Interviewer: The target is a YrhA family protein from an unclassified Brenneria, possibly a single domain of it: MTEIEAVVIMINRLADQLDYQKNPGYLGLLPYYDFGRKIAIDQPHFWREYGAFVRLTDGFAIDGTRIFGIESDEESSEYNRLKDNNDWLTLVPDLYDERMDGLIVIGEDGTDTFVYDTVSQRFEHA

The starting nanobody, numbered sequentially along its chain: QVQLVETGGGLVQPGGSLRLSCTASGFTFSPPLATWYRQAPGKQRELVAVILRFLGRKNYTDSVRGRFTISRDNTKNMVYLQMNSLKPEDTAVYYCNVYKSKSWGQGTQVTVSS

Computed backbone of the complex, before any changes:
């Protein structure tokens, strides 16, 4: 079981317990973003696993835990998209930090940041 | 819709310290990054420091590295800039901003002078 699959199971359980309305699944083409930061555009393992998540629910945000989605965006929560949470280093080149090389940020809770490390091909806590 | 308020500026002698605060509101979760900029009279606004919401990452422009520290409190949507060993060249109006905000606050004046 991947860490993403385990997170999806936990999210579904929390949603049921809290009567939370999940976002509908994302039905469009997977966007294969150019994240920069030495991240190859293709990333087939990432898009297979993260893609499976967004097909079930296009992002998730409940009780301080969230996983970013592709189009899941409300005006009051516009910071919930995968692109927006990975875009900023490209938009502000003076802030480049090579420690972010190869990492896709996919979510967070109150303590940890959830990432996919494209070098090790693993979903990790940071 | 994002609202930014900077406080904590003032007059200080060289070598002194100040702590600036930024209150940011108008969103459910804290933005993925927050920044401090400064603008001296007759100069362009320049980046001073940045902090990411995640991964504990911070960065600074070279002229303040080692003297200034950016921090944030996500539970209060507050961003701080601790400024130590202040120099006359740090005199400026300081502004905070957040990722993709098109608005600026009023700023807070920092004056370093004997």
């Amino acid at each position: 079981m991947t860490e993403i699959e385990a997170v999806v199971i936990m999210i579904n359980r929390l949603a049921d317990q809290l009567d939370y309305q999940k976002n509908p699944g994302y039905l469009g083409l997977l966007p294969y973003y150019d994240f920069g930061r030495k991240i190859a555009i293709d990333q087939p393992h990432f898009w297979r696993e993260y893609g499976a998540f967004v097909r079930l629910t296009d992002g998730f945000a409940i009780d301080g835990t969230r996983i970013f989605g592709i189009e899941s965006d409300e005006e009051s929560s516009e910071y919930n998209r995968l692109k927006d949470n990975n875009d900023w280093l490209t938009l502000v080149p003076d802030l480049y930090d090579e420690r972010m090389d190869g990492l896709i940020v996919i979510g967070e809770d109150g303590t940890d940041t959830f990432v996919y490390d494209t070098v090790s091909q693993r979903f990790e806590h940071a | 819709q994002v609202q930014l308020v900077e406080t904590g500026g003032g007059l200080v002698q060289p070598g002194g310290s100040l702590r600036l605060s930024c209150t940011a509101s108008g969103f459910t979760f804290s933005p993925p990054l927050a920044t401090w900029y400064r603008q001296a009279p007759g100069k362009q606004r320049e980046l001073v420091a940045v902090i990411l919401r995640f991964l504990g990452r911070k960065n600074y422009t070279d002229s303040v590295r080692g003297r200034f520290t950016i921090s944030r409190d996500n539970t209060k949507n507050m961003v701080y800039l601790q400024m130590n060993s202040l120099k006359p060249e740090d005199t400026a109006v300081y502004y905070c901003n957040v990722y993709k905000s098109k608005s600026w606050g009023q700023g807070t004046q920092v004056t370093v002078s004997s």

Designer: All the structures and binding effects here come from calculation rather than measurement.

Interviewer: What does Phe29Asp/Arg53Gln/Tyr99Ser do to the nanobody?

Designer: It is predicted to bind more weakly. The edits span all three binding loops, removing two aromatic rings and a positive charge. Neither version has a reliable placement on the target, so contacts can't explain the loss. The start remains the incumbent.

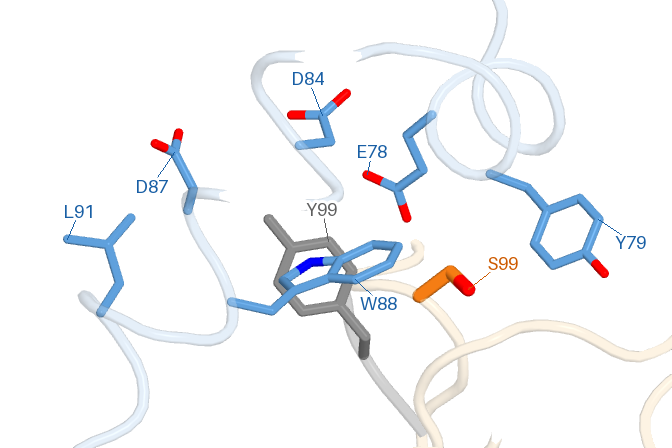
Tyr99Ser near target Tyr79, Asp84 and Asp87, with the old side chain gray, the new one orange and target residues blue. These views use one predicted model apiece and draw its polar contacts as dashes; the text follows the consensus of the predictions, so the two can differ.

Interviewer: And Lys100Arg, in CDR3?

Designer: The predicted effect is neutral, and it isn't kept. The positive charge is preserved, and the binding position stays uncertain.

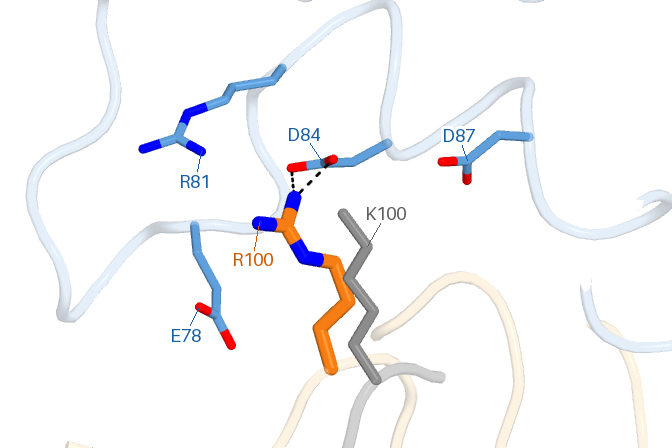
Lys100Arg near target Asp84 and Asp87.

Interviewer: What about Pro31Leu/Leu33Thr/Arg57Gln?

Designer: The calculation disfavors it. CDR1 loses a rigid proline and gains a polar threonine, while CDR2 loses a charge. With no dependable complex, the cause is unclear.

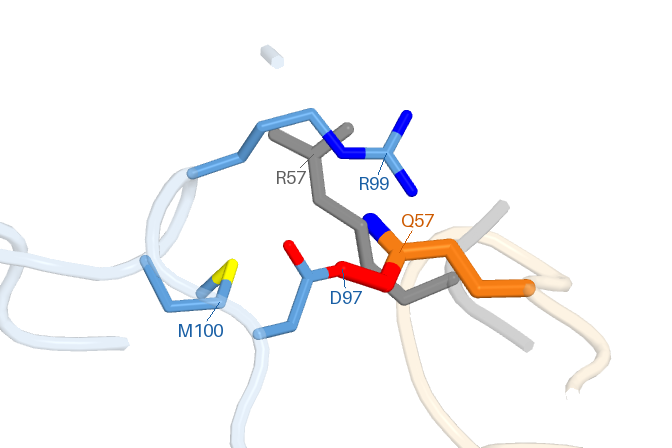
Arg57Gln near target Asp97, Arg99 and Met100.

Interviewer: How does Pro32Phe fare?

Designer: The modelled interaction gets weaker. A bulky ring replaces a proline that may shape CDR1, but there are no trustworthy contacts to test that idea.

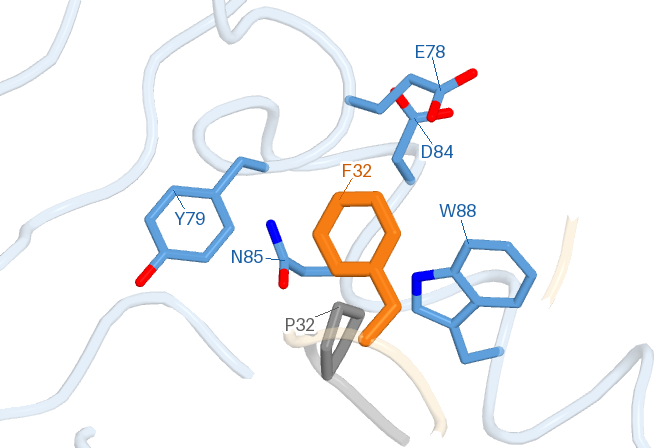
Pro32Phe near target Tyr79, Asp84, Asn85 and Trp88.

Interviewer: And Pro31Phe/Phe54Asn/Lys100Arg?

Designer: The predicted effect is negative. Lys100Arg was neutral alone, which casts suspicion on adding a ring to CDR1 or removing one from CDR2. The placement remains unresolved, and we stay with the start.

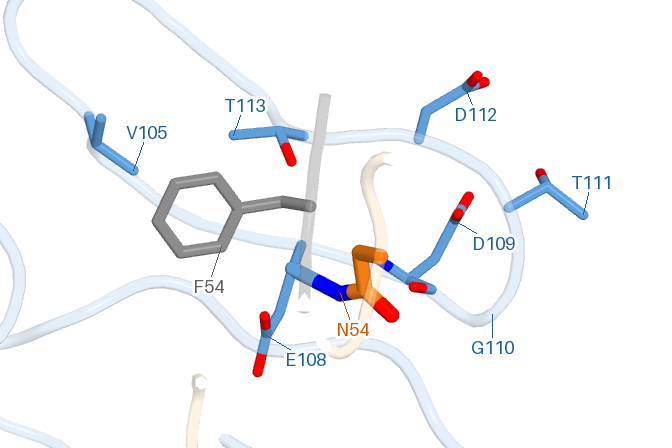
Phe54Asn near target Val105, Glu108 and Thr113.

Interviewer: What happens with Leu55Phe, in CDR2?

Designer: It is predicted to bind more tightly and becomes the incumbent. The nanobody now has a well-defined position, with its Phe55 against target Met100, Leu103 and Val105. The broader ring probably covers this hydrophobic patch better than leucine can.

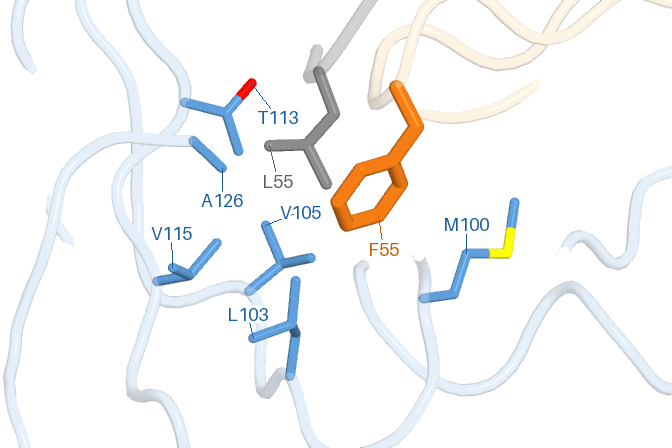
Leu55Phe with target Met100, Leu103 and Val105.

Interviewer: How about Phe27Lys/Phe29Ala/Asn59Arg?

Designer: The modelled interaction is essentially unchanged, so the incumbent stays. Binder Lys27 keeps the old ring's contact with target Tyr79, but Ala29 only grazes the surface where phenylalanine met target Ala61 and Arg66. Binder Arg59 gains a salt bridge to target Asp94, while binder Tyr99 loses its hydrogen bond to target Asp87. Gains and losses may cancel.

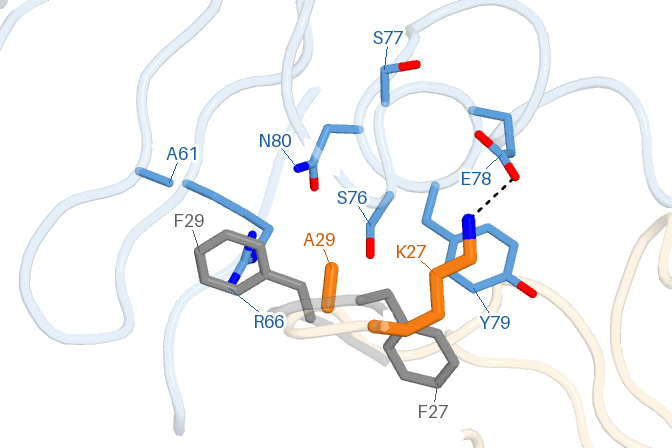
Phe27Lys/Phe29Ala near target Ala61, Arg66, Ser76 and Tyr79.

Interviewer: What does Leu52Ile do?

Designer: It is disfavored by the calculation. Binder Leu52, in CDR2, rests against target Trp88, and with isoleucine the complex becomes uncertain. Branching closer to the backbone may fit poorly in this particular background.

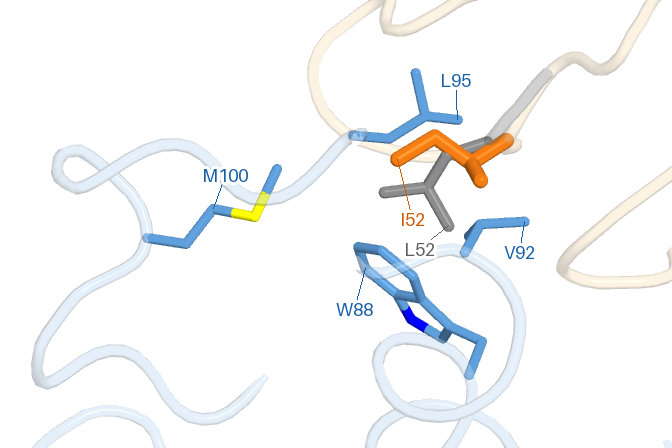
Leu52Ile beside target Trp88.

Interviewer: And Phe29Ser/Ser30Thr/Tyr99Ile?

Designer: Predicted binding is weaker, and the placement is no longer reliable. The variant removes binder Phe29, which meets target Ala61 and Arg66, and binder Tyr99, which lies against target Tyr79, Asp84 and Leu91 and hydrogen-bonds to Asp87. Binder Ser30 contributes little contact. Either lost ring could matter.

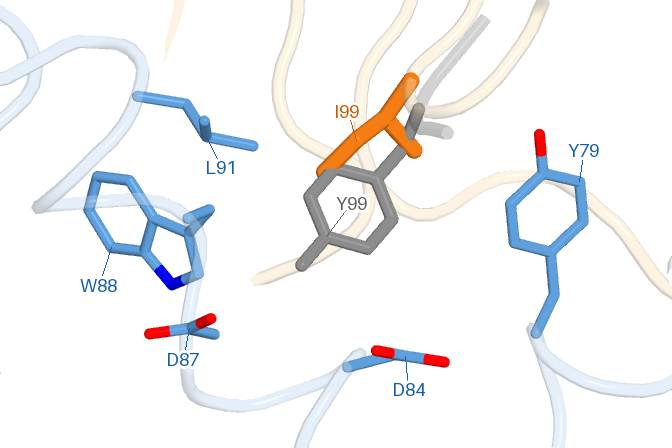
Tyr99Ile among target Tyr79, Asp84, Asp87 and Leu91.

Interviewer: What about Ser101Asn, in CDR3?

Designer: The calculation is indifferent, and it isn't kept. Serine only brushes target Tyr79 and asparagine makes no lasting contact, so little seems at stake.

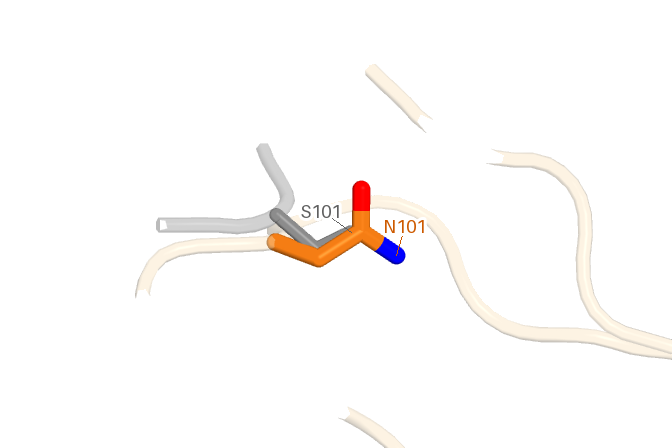
Ser101Asn, with no target residue close enough to draw.

Interviewer: And Pro31Lys?

Designer: The modelled interaction weakens. Binder Pro31 sits against target Tyr79, whereas the lysine variant has no clear placement. A long, charged chain may be a poor substitute for compact nonpolar contact with that ring.

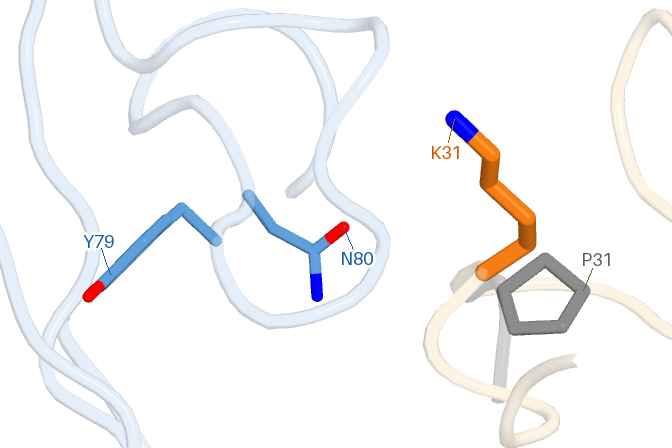
Pro31Lys near target Tyr79 and Asn80.

Interviewer: What comes of Thr28Ser/Pro31Arg/Phe55Tyr?

Designer: It is predicted to bind much more weakly, and the defined complex is lost. Binder Thr28 hardly reaches target Ser77, so the other edits are likelier causes. One again puts a charge where proline met target Tyr79, and the other adds a hydroxyl to the ring on the target's Met100 patch. Their shares can't be separated, and the Leu55Phe variant remains the incumbent.

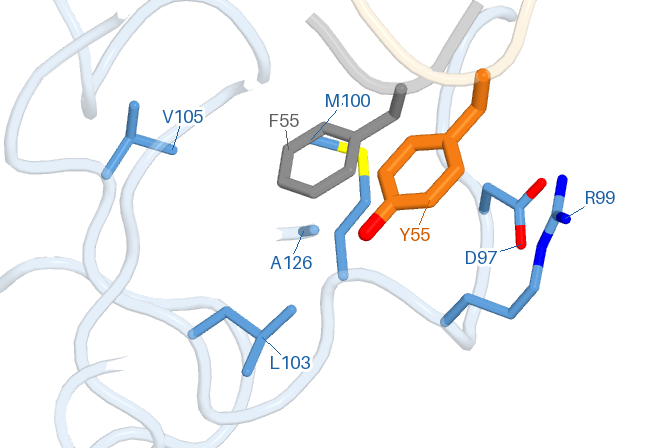
Phe55Tyr near target Met100, Leu103 and Val105.

Interviewer: How does Pro31Val/Val50Phe/Arg57Ile do?

Designer: The predicted effect is strongly positive, and all three edits carry forward. Binder Val31 keeps the contact with target Tyr79. In CDR2, Phe50 reaches target Val92 as well as the Leu95 that valine touched. Binder Arg57 had a salt bridge to target Asp97 and a hydrogen bond to Leu95's backbone, but also sat near the positive Arg99. Isoleucine gives up those bonds, avoids the repulsion and lies against target Asp97, Arg99 and Met100.

Elsewhere, binder Leu47 gains contact with target Leu95, while binder Phe55 leaves target Leu103 and Val105. Better nonpolar coverage and less repulsion are plausible reasons, though no edit is isolated.

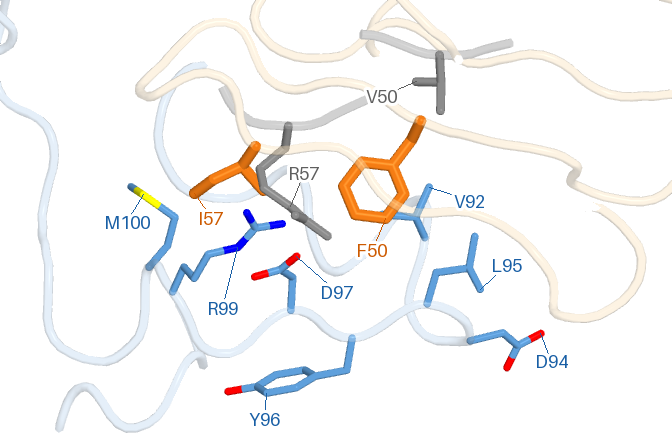
Val50Phe/Arg57Ile with target Val92, Leu95, Asp97, Arg99 and Met100.

Interviewer: What about Ser30Asn, in CDR1?

Designer: The calculation favors it, making it the incumbent. Serine only skims target Tyr79, whereas the longer asparagine hydrogen-bonds to target Glu78. An amide is a good donor for a carboxylate, which probably helps. Binder Phe50 also picks up contact with target Asp97.

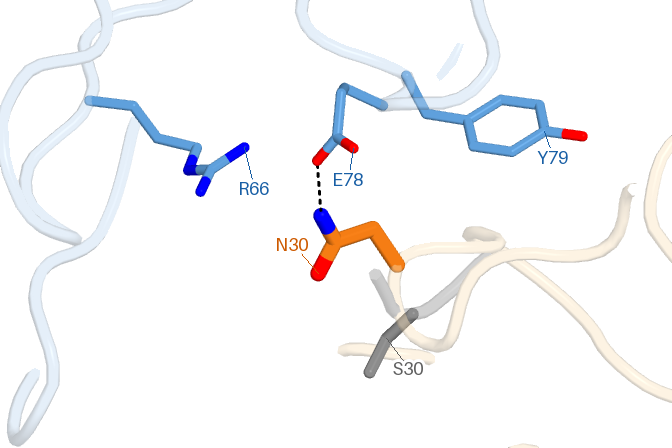
Ser30Asn near target Arg66, Glu78 and Tyr79.

Interviewer: And Pro32Ser?

Designer: The modelled interaction gets far weaker. Binder Pro32 nestles against target Tyr79, Asp84 and Asn85, and with serine the placement becomes unreliable. Since the larger phenylalanine also lost ground, proline's shape or its restraint of the loop seems important.

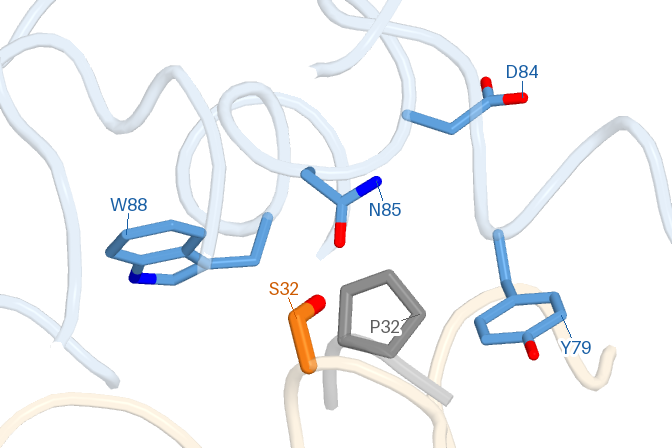
Pro32Ser among target Tyr79, Asp84 and Asn85.

Interviewer: What does Tyr99Met do?

Designer: Predicted binding is about level, so tyrosine stays. Methionine gives up the hydrogen bonds to target Asp84 and Asp87, but still lies along Tyr79, Asp84 and Leu91 and adds Trp88. Binder Leu33 also reaches that tryptophan, while binder Arg53 loses hydrogen bonds. Nonpolar contact may offset the polar losses.

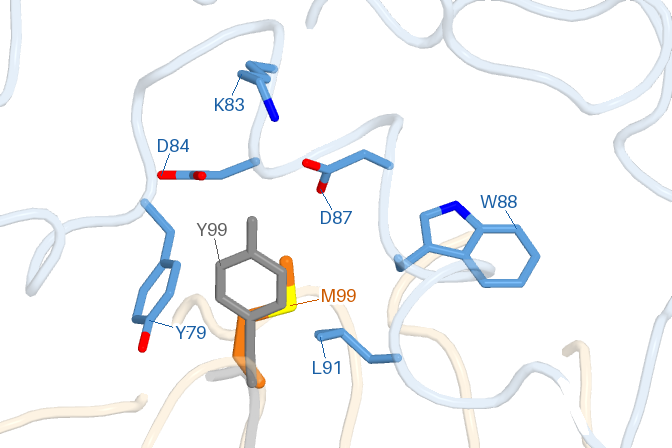
Tyr99Met among target Tyr79, Asp84, Asp87, Trp88 and Leu91.

Interviewer: And Leu52Ile/Lys58Thr/Ser101Asn?

Designer: It is predicted to bind more tightly and takes over as incumbent. The contacts don't show why. Binder residue 52 still meets target Trp88, residue 58 keeps its backbone hydrogen bond to target Arg99, and residue 101 stays clear, while Phe50 loses target Asp97. Removing a lysine near that arginine might help, but this is untested alone. Leu52Ile was disfavored earlier, so its effect may depend on the surrounding sequence.

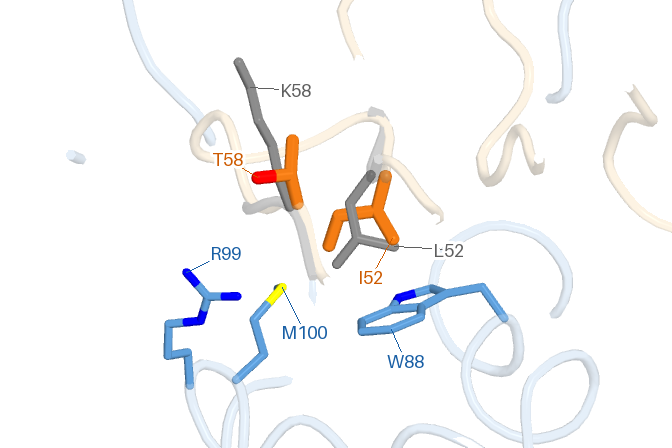
Leu52Ile/Lys58Thr near target Trp88, Arg99 and Met100.

Interviewer: How does Phe54Ala fare?

Designer: The predicted effect is negative, so phenylalanine stays. This CDR2 ring spans target Phe68, Asn85, Val105 and Thr113, whereas alanine reaches only Val105. Binder Arg53 and Phe55 gain hydrogen bonds, but these apparently don't make up for the vacated space.

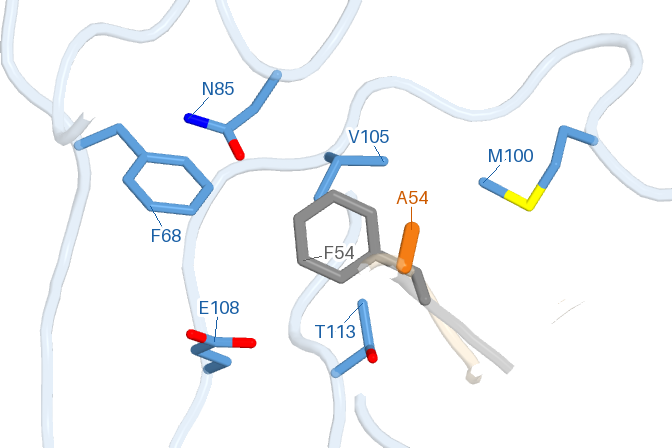
Phe54Ala among target Phe68, Asn85, Val105 and Thr113.

Interviewer: And Thr28Ile?

Designer: The modelled interaction hardly changes, and the edit isn't kept. Binder Thr28 is only marginally in touch with target Ser77 and Glu78, and isoleucine finds no steady partner.

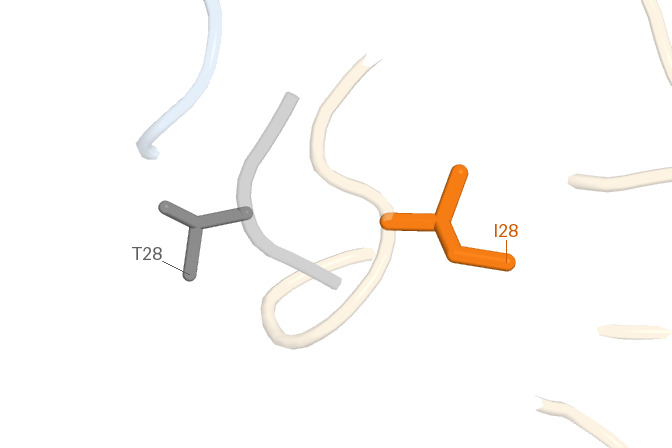
Thr28Ile, with the old binder laid onto the new pose and no target residue close enough to draw.

Interviewer: Which design comes out best?

Designer: The one carrying Ser30Asn/Pro31Val/Val50Phe/Leu52Ile/Leu55Phe/Arg57Ile/Lys58Thr/Ser101Asn. It is predicted to bind far more tightly than the start, with a confidently modelled interface: QVQLVETGGGLVQPGGSLRLSCTASGFTFNVPLATWYRQAPGKQRELVAFIIRFFGITNYTDSVRGRFTISRDNTKNMVYLQMNSLKPEDTAVYYCNVYKNKSWGQGTQVTVSS

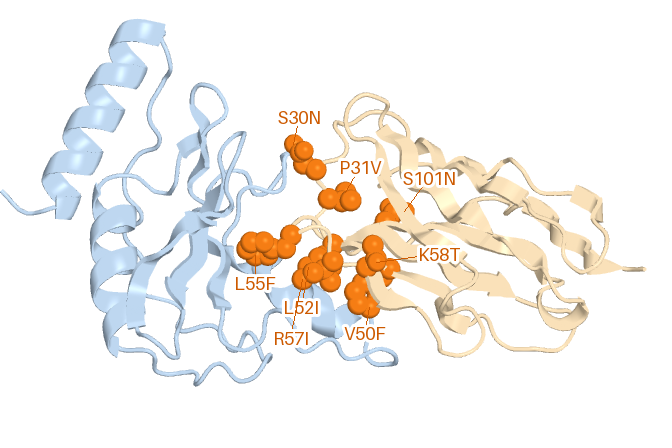
The whole final complex, with the target pale blue, the binder pale orange and side chains that differ from the start as orange spheres.

Interviewer: So what does this target want from a binder?

Designer: The predictions favor broad hydrophobic coverage, led by CDR2. Binder Phe54 lies against target Phe68 and Val105, and Phe55 against Met100, Thr113 and Val115; single edits support a ring at both positions. Binder Leu33, Leu47, Phe50 and Ile52 together cover the target's Trp88, Leu91, Val92 and Leu95, and Ile57 adjoins its Arg99 and Met100, though their individual worth is less certain.

Around target Tyr79, the predictions favor proline at binder position 32, a compact nonpolar residue at 31, and tyrosine or methionine at 99. A hydrogen-bond donor at 30 suits target Glu78. Binder Arg53 and Lys100 form salt bridges to target Glu108 and Asp87, although each also lies near a positive charge. Binder positions 28 and 101 appear tolerant.

The things to avoid are replacing Pro32, shrinking Phe54 and putting a long positive side chain at 31. On less direct evidence, the predictions also discourage a hydroxyl on the ring at 55 and positive side chains beside target Arg99.